# A nanobody against a bacterial (2Fe-2S)-binding protein

The starting design is a 114-residue nanobody that meets its target, a bacterial (2Fe-2S)-binding protein, with all three CDR loops.

Target: MPLLDVEGFGTIDADDGTRLVNAVRATGADIGHRCGGQAKCTTCRVTFSEGEPGPMTRAEYDKLAQTNALGDYRLACQIRVDRPMTVTPLMLAEEMGWDNPGPEPAADVEPEAQWHEREALASEE

Starting nanobody: QVQLVETGGGLVQPGGSLRLSCTASGFDIKYNWLTWYRQAPGKQRELVAVIDDEGSFTNYTDSVRGRFTISRDNTKNMVYLQMNSLKPEDTAVYYCNVLNRKSWGQGTQVTVSS

The two are predicted to dock like this:
């Protein structure tokens, strides 16, 4: 049962495979998810100090490449908690001035719960 | 190479106006959330304004709300900060950036003094 530490919000024991955006919400953090976890809005941005996974979903990779953000942050809606992780949410609803962080993301990763090595994702462009 | 260059700063009297420009190169701003920050001498860099990727959401730090306006022109790959009713407290180096990007440009100096 992996431990998730969210900077500024504390730690939780997450069930293995829990969607990272939802595990962050469970700490009380108002991390953004304005598109409801579809890798479209990029408001679920996090950085990792521990446990960053290498592989990405197609949706995450394509969105980060489109925004020239590969290497700058990750999209929590496209990551499962499967190891000890320490993350910092970068877009919190209160700090951004939003009334709410967005529609609740589904329990499972969408639109596609398939992870690929970044090199493979890059070469298909 | 990815680059954002700030221009338009200068010396202005209190109550005056300036329009800052930010030219992006090496990437297309139309997919990005864009920001202006400022840093006064001896202080930490602070967020001034943010605009979302579609231009439909903006927000401002309280001290500039109603006086400053962030805007974007995706056709020209540019971001602007219109600054009205300037006060000595607005004196700072102003930076534009993509939200959460780690690299910073040189900035442009704004000095509000009689």
């Amino acid at each position: 049962m992996p431990l998730l530490d969210v900077e500024g919000f504390g730690t939780i024991d997450a069930d293995d495979g829990t969607r990272l955006v939802n595990a962050v919400r469970a700490t009380g953090a108002d991390i953004g998810h304005r598109c409801g976890g579809q890798a479209k809005c990029t408001t679920c941005r996090v950085t990792f100090s521990e446990g960053e996974p290498g592989p990405m979903t197609r949706a995450e990779y394509d969105k980060l490449a489109q925004t020239n953000a590969l290497g700058d942050y990750r999209l929590a809606c496209q990551i499962r908690v499967d190891r000890p992780m320490t993350v910092t949410p970068l877009m919190l609803a209160e700090e951004m001035g939003w009334d709410n962080p967005g529609p609740e993301p589904a329990a499972d990763v969408e639109p596609e719960a398939q992870w690929h090595e970044r090199e493979a994702l890059a070469s298909e462009e | 190479q990815v680059q954002l260059v700030e221009t338009g700063g200068g010396l202005v009297q209190p109550g005056g106006s300036l329009r800052l420009s930010c030219t992006a190169s090496g990437f297309d701003i139309k997919y990005n959330w864009l920001t202006w920050y400022r840093q006064a001498p001896g202080k930490q860099r602070e967020l001034v304004a943010v605009i979302d990727d579609e231009g439909s959401f903006t927000n401002y730090t309280d001290s500039v709300r109603g006086r400053f306006t962030i805007s974007r022109d995706n056709t020209k790959n540019m971001v602007y900060l219109q600054m009205n009713s300037l006060k000595p407290e607005d004196t700072a180096v102003y930076y534009c950036n993509v939200l959460n990007r780690k690299s910073w440009g040189q900035g442009t100096q704004v000095t509000v003094s009689s």

Residues are numbered sequentially along each chain, not by an antibody scheme. CDR1 reaches from the target's helical Gln66 and Thr67 to a hydrophobic patch formed by Met91, Met96 and Trp98. CDR2 borders that patch, while CDR3 lies against the target's Arg45, Tyr73 and Leu90. All structures and binding changes here come from computation, not from experiments.

## The starting contacts

The first mutant combines Tyr31Leu, Phe57Val and Leu99Ser. Tyr31 rests on the target's Gln66 and Phe57 on its Trp98, while Leu99 touches its Met91 and hydrogen-bonds through the main chain to its Arg45. Introducing all three sharply lowers predicted affinity, and no reliable binding mode remains. Each side chain shrinks, so lost packing is plausible, but the blame cannot be apportioned.

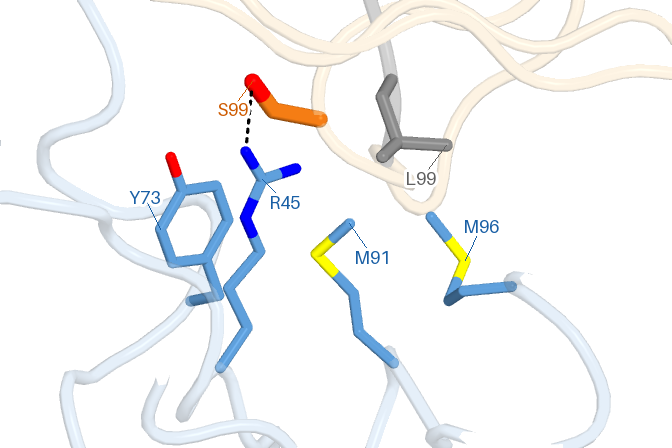
Leu99Ser near the target's Arg45, Met91 and Met96, with the old side chain gray, the new one orange and target residues blue. Each close-up shows one of several predicted models, with close polar atoms joined by dashes; the description keeps to bonds found in a majority of the models.

Asn100Ser changes a CDR3 residue that hydrogen-bonds to the target's Arg45 and lies against its Tyr73 and Leu90. The mutation is likely to be very detrimental to binding, and the nanobody has no convincing placement. Serine can hydrogen-bond, but is probably too short to reach these partners together.

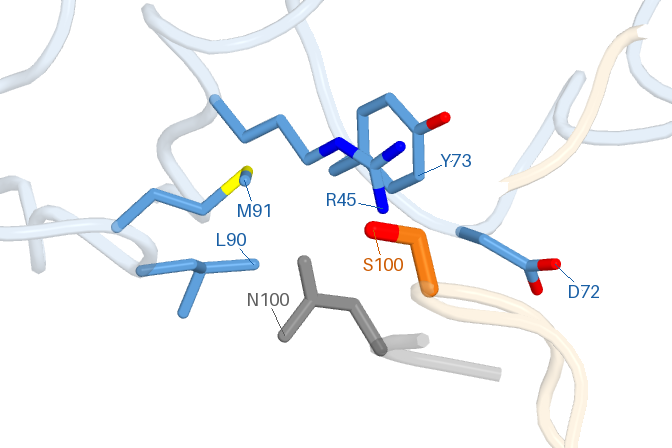
Asn100Ser laid onto the earlier pose, near the target's Arg45, Tyr73 and Leu90.

Leu99Arg replaces the leucine lying on the target's Met91. This is expected to weaken the complex greatly, leaving its geometry uncertain. A positive charge presumably sits badly between a hydrophobic patch and the target's own Arg45.

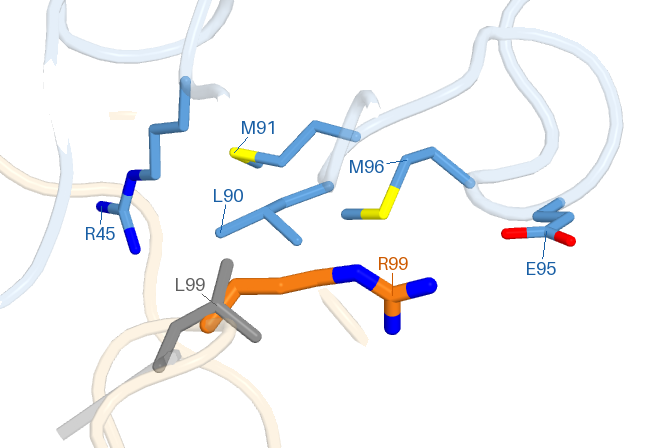
Leu99Arg beside the target's Arg45, Met91 and Met96.

The binder's Asn32 touches the target's Thr67 and hydrogen-bonds to its backbone. With Asn32Asp, the complex is predicted to form less readily, and has no dependable pose. Aspartate keeps the shape but lacks the amide NH₂, suggesting that this position donates a hydrogen bond.

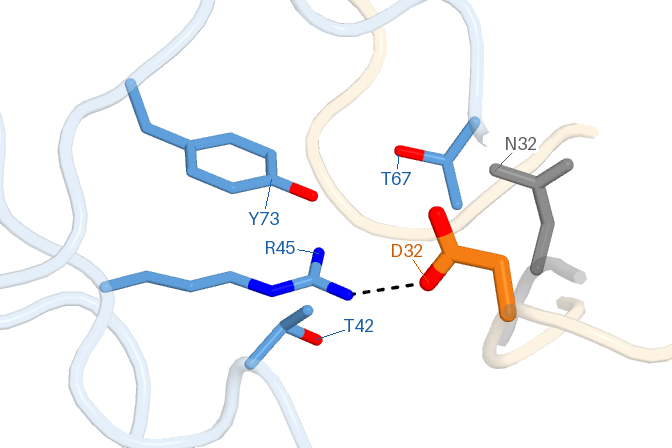
Asn32Asp with the target's Thr42, Arg45 and Thr67.

Trp33Glu alters the ring spanning the target's Thr43, Met91, Met96 and Trp98. Introducing it lowers computed affinity steeply, and the docking becomes unreliable. The likely cost is trading a broad aromatic face for a charge in mostly nonpolar surroundings.

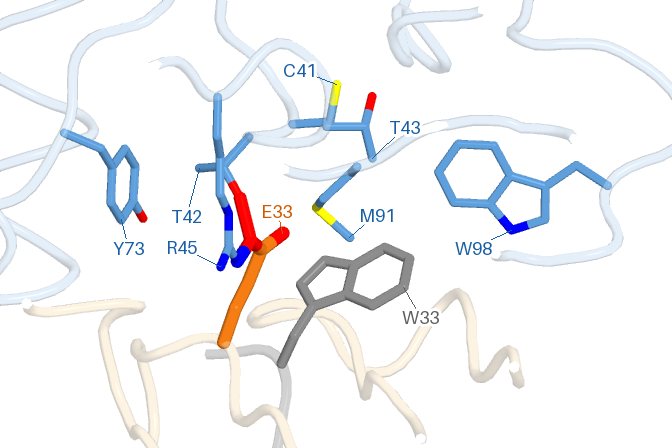
Trp33Glu among the target's Thr43, Met91 and Trp98.

## The CDR1 edge and the methionine patch

Phe27His changes a CDR1 residue that only grazes the target's Asn68. It is likely to benefit binding. The histidine settles against Asn68 and hydrogen-bonds to the backbone of the target's Gln66, so a polar ring seems to suit this polar edge. The mutant becomes the best design so far.

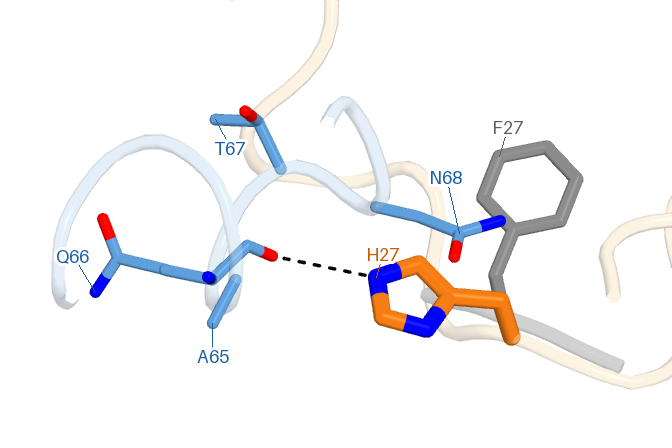
Phe27His alongside the target's Gln66, Thr67 and Asn68.

Next come Asp52Leu and Leu99Ile together. Asp52 brushes the target's Arg34, and Leu99 still meets its Arg45 and Met91. The pair is expected to weaken the complex severely, with no trustworthy pose. Isoleucine's branch near the backbone could disturb the bond to Arg45, or losing the acid near Arg34 could matter; this mutant cannot say which.

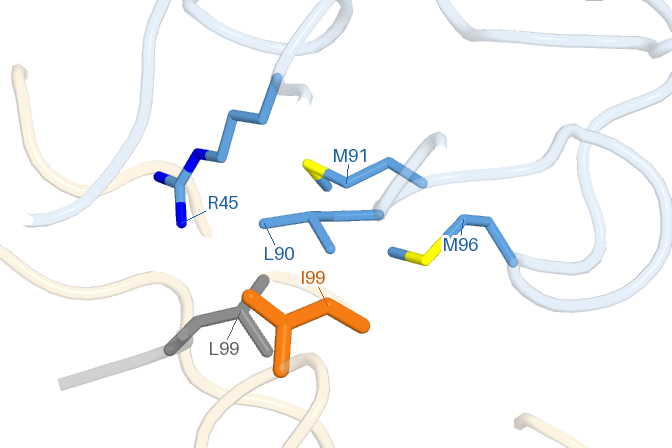
Leu99Ile near the target's Arg45, Leu90 and Met91.

Asn32Leu and Trp33Tyr change CDR1 neighbours, one bonded to the target's Thr67 backbone, the other covering its hydrophobic patch and now its Arg34 too. With both, the modelled complex forms far less readily and its arrangement is unresolved. Leucine cannot make the side-chain hydrogen bond, a plausible cause, though the ring change is not tested separately.

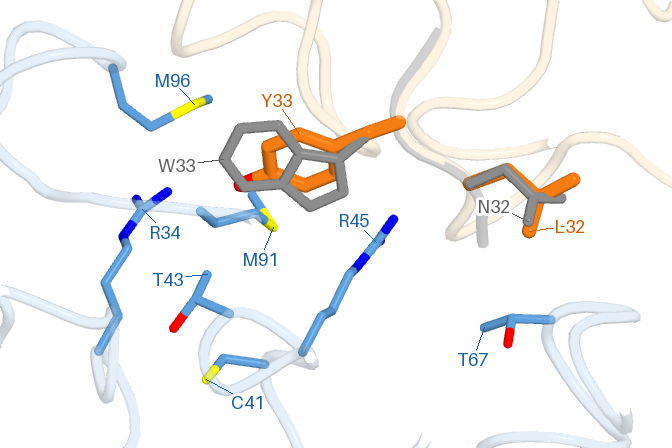
Asn32Leu and Trp33Tyr laid onto the earlier pose, near the target's Thr67, Met91 and Met96.

Phe57His changes the CDR2 ring that now leans on the target's Met96 and Trp98. Introducing it keeps predicted affinity about the same. Histidine only skims the target's Arg34, but the binder's Asn59 moves against Met96, perhaps compensating. Phe57 stays for now.

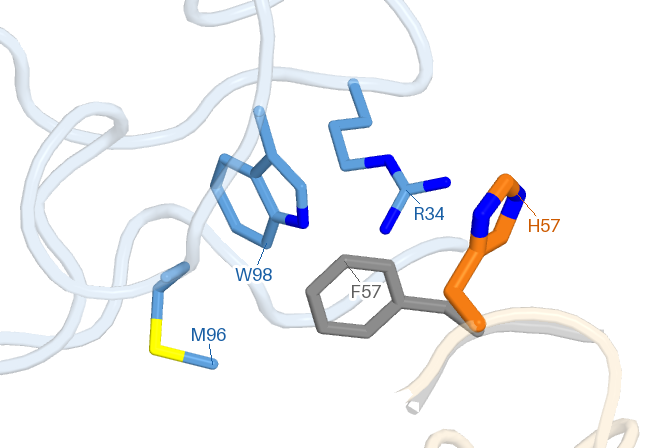
Phe57His with the target's Arg34, Met96 and Trp98.

Asp52Gly, Phe57Tyr and Asn59Phe all fall in CDR2. Asp52 lightly contacts the target's Arg34, Phe57 its Met96 and Trp98 more fully, and Asn59 hydrogen-bonds to the Met96 backbone. The combination is likely to harm binding greatly, and yields no credible placement. Phenylalanine cannot keep that hydrogen bond and glycine may loosen the loop, but neither effect is isolated.

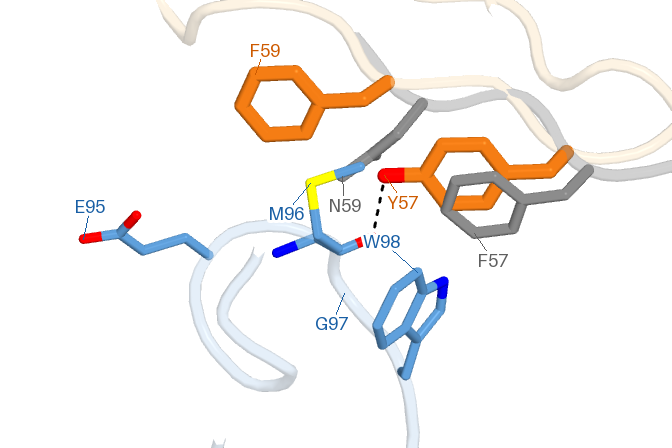
Phe57Tyr and Asn59Phe beside the target's Glu95, Met96 and Trp98.

Trp33Ile puts an aliphatic side chain where tryptophan covers the target's Arg34, Thr43, Met91, Met96 and Trp98. It is expected to weaken the complex greatly, and the pose is ill defined. Hydrophobicity alone apparently does not suffice: isoleucine lacks the reach and flat face of a large ring.

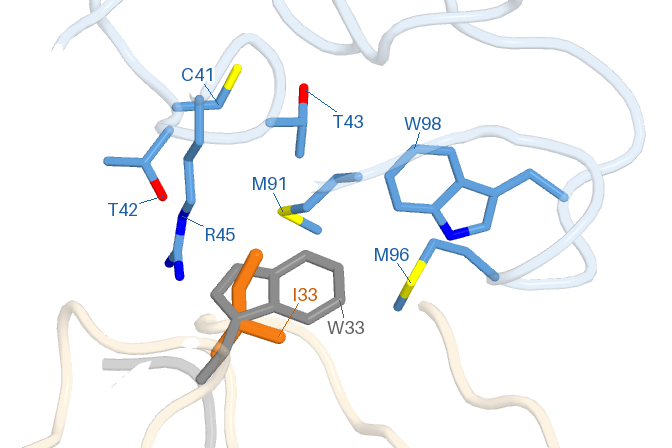
Trp33Ile facing the target's Thr43, Met91, Met96 and Trp98.

## Around the target's Arg45 and Trp98

Asn100His revisits the residue that bonds to the target's Arg45 beside its Tyr73 and Leu90. With this mutation, the complex is predicted to form more readily. Histidine keeps those contacts and adds the target's Met91, although the binder's Trp33 loses Arg34. The ring probably fills more space while still accepting the hydrogen bond. This is now the best design so far.

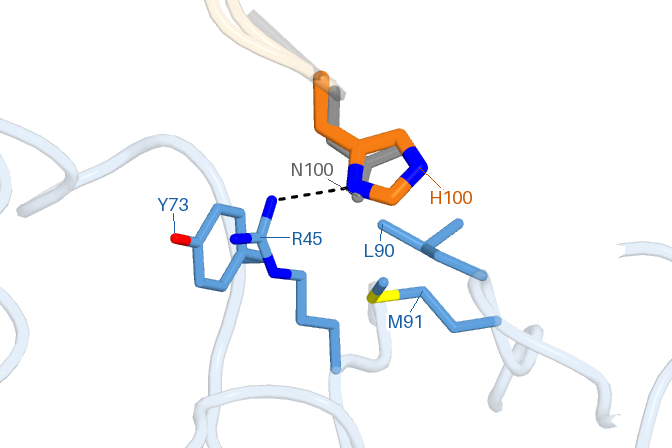
Asn100His among the target's Arg45, Tyr73, Leu90 and Met91.

Tyr31Trp, Trp33Tyr and Phe57His exchange three rings, which respectively contact the target's Gln66, its hydrophobic patch with Thr43, and its Met96 and Trp98. Introducing them raises predicted affinity, and all three are carried forward. Trp31 stays on Gln66, Tyr33 keeps both methionines, and His57 lies on Trp98. The binder's Val50 and Asn59 now touch Met96, and Asn59 gains a hydrogen bond to the target's Glu95 backbone.

Smaller rings at 33 and 57 may let CDR2 approach more closely, but no single mutation can take the credit. Tyrosine is evidently tolerated at 33 here, which adds to the suspicion on Asn32Leu earlier.

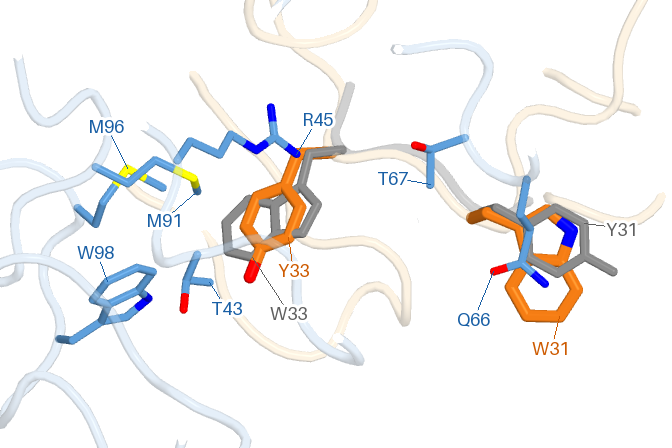
Tyr31Trp and Trp33Tyr with the target's Gln66, Met91, Met96 and Trp98.

His57Gln replaces the ring on the target's Trp98 with a flexible amide. Relative to the best design so far, it is likely to be detrimental to binding. Glutamine makes only glancing contact with the target's Trp98 and Arg34, and the binder's Arg101 loses a hydrogen bond to the target's Asn68 backbone. Phenylalanine and histidine both serve here, so a ring seems to help.

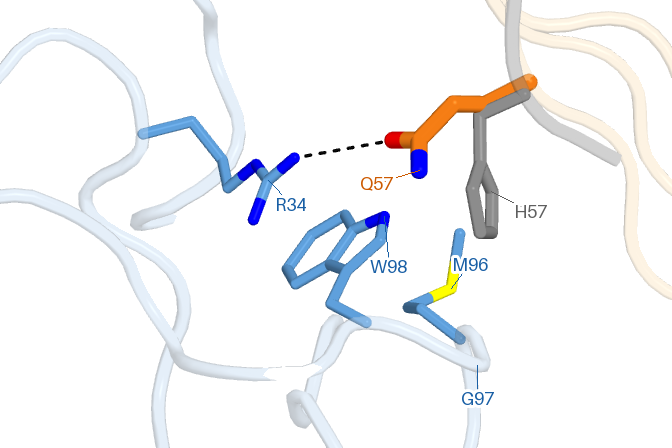
His57Gln near the target's Arg34, Met96 and Trp98.

## Across the target's Met91 and Met96

Tyr33His changes the ring bridging these two methionines. It is expected to weaken the complex substantially. Histidine retains Met91 but loses Met96, and is probably too small and polar to cover the patch.

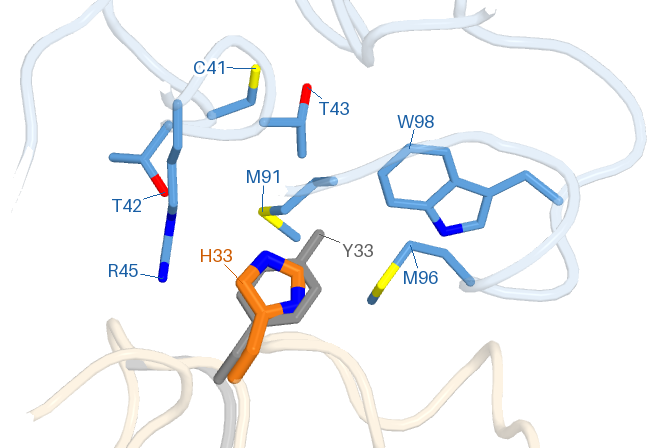
Tyr33His opposite the target's Thr43, Met91 and Met96.

Asp53Pro alters a CDR2 residue with no persistent target contact, and the accompanying Leu99Met alters the one meeting the target's Arg45 and Met91. With both, the modelled complex forms more readily, making this the best design so far. Met99 keeps the main-chain bond to Arg45 and shifts from Met91 to Met96. The binder's Tyr33 gains the target's Thr43, while its Arg101 loses the bond to Asn68.

Flexible, unbranched methionine may fit the patch better. Pro53 remains off the target but could stiffen its loop, and the two contributions cannot be separated.

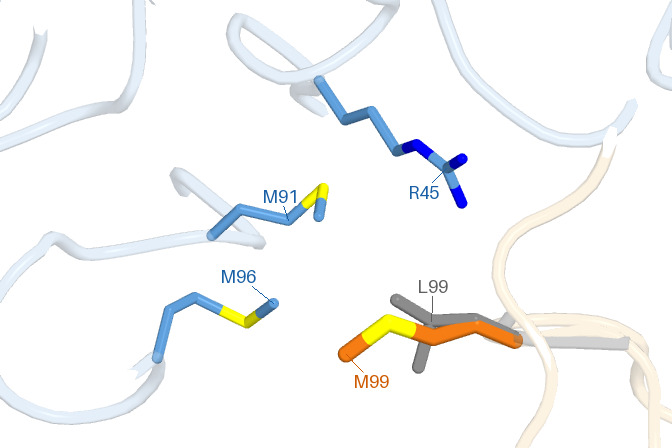
Leu99Met with the target's Arg45, Met91 and Met96.

Trp31Val and Tyr33Pro remove the rings resting, respectively, on the target's Gln66 and on its Thr43, Met91 and Met96. Introducing them lowers predicted affinity, and the nanobody docks differently. Val31 now meets the target's Asp72 and Tyr73 and bonds through its main chain to Arg45, while Pro33 contacts Leu90 and both methionines. The rings probably help set the original orientation, and both are retained.

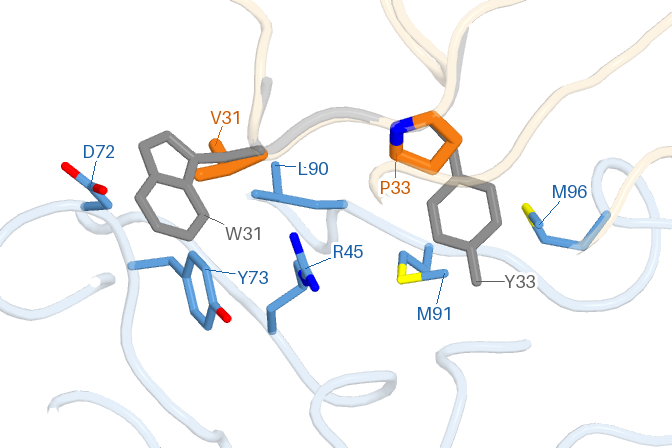
Trp31Val and Tyr33Pro near the target's Arg45, Tyr73 and Met91, with the earlier binder laid onto the mutant's pose.

## The interface as a whole

The best design overall carries Phe27His, Tyr31Trp, Trp33Tyr, Asp53Pro, Phe57His, Leu99Met and Asn100His. It is predicted to bind far better than the start, with a confidently modelled interface.

Final nanobody: QVQLVETGGGLVQPGGSLRLSCTASGHDIKWNYLTWYRQAPGKQRELVAVIDPEGSHTNYTDSVRGRFTISRDNTKNMVYLQMNSLKPEDTAVYYCNVMHRKSWGQGTQVTVSS

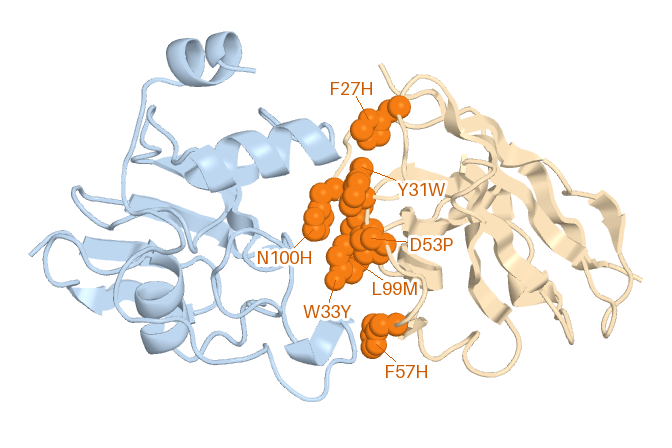
The whole final complex, with the target pale blue, the binder pale orange and side chains that differ from the start as orange spheres.

The predictions favor covering the target's Met91 and Met96 with a large aromatic at binder position 33, tyrosine or tryptophan, and with methionine or leucine at 99, whose main chain bonds to the target's Arg45. Position 100 should bond to that same arginine while contacting Tyr73 and Leu90, which histidine does best among the residues tried.

Around this core, they favor asparagines at binder positions 32 and 59, bonding to the target's backbone at Thr67 and at Glu95 and Met96. A ring suits 57, where histidine finally rests on the target's Gly97 and Trp98 and bonds to its Met96 backbone. Histidine suits 27, ending up against the target's Thr67 and Asn68, and the better designs all keep an aromatic at 31 on its Gln66.

They argue against charge at binder positions 32, 33 and 99, a smaller or aliphatic side chain at 33, glutamine at 57, and a side chain as short as serine at 100.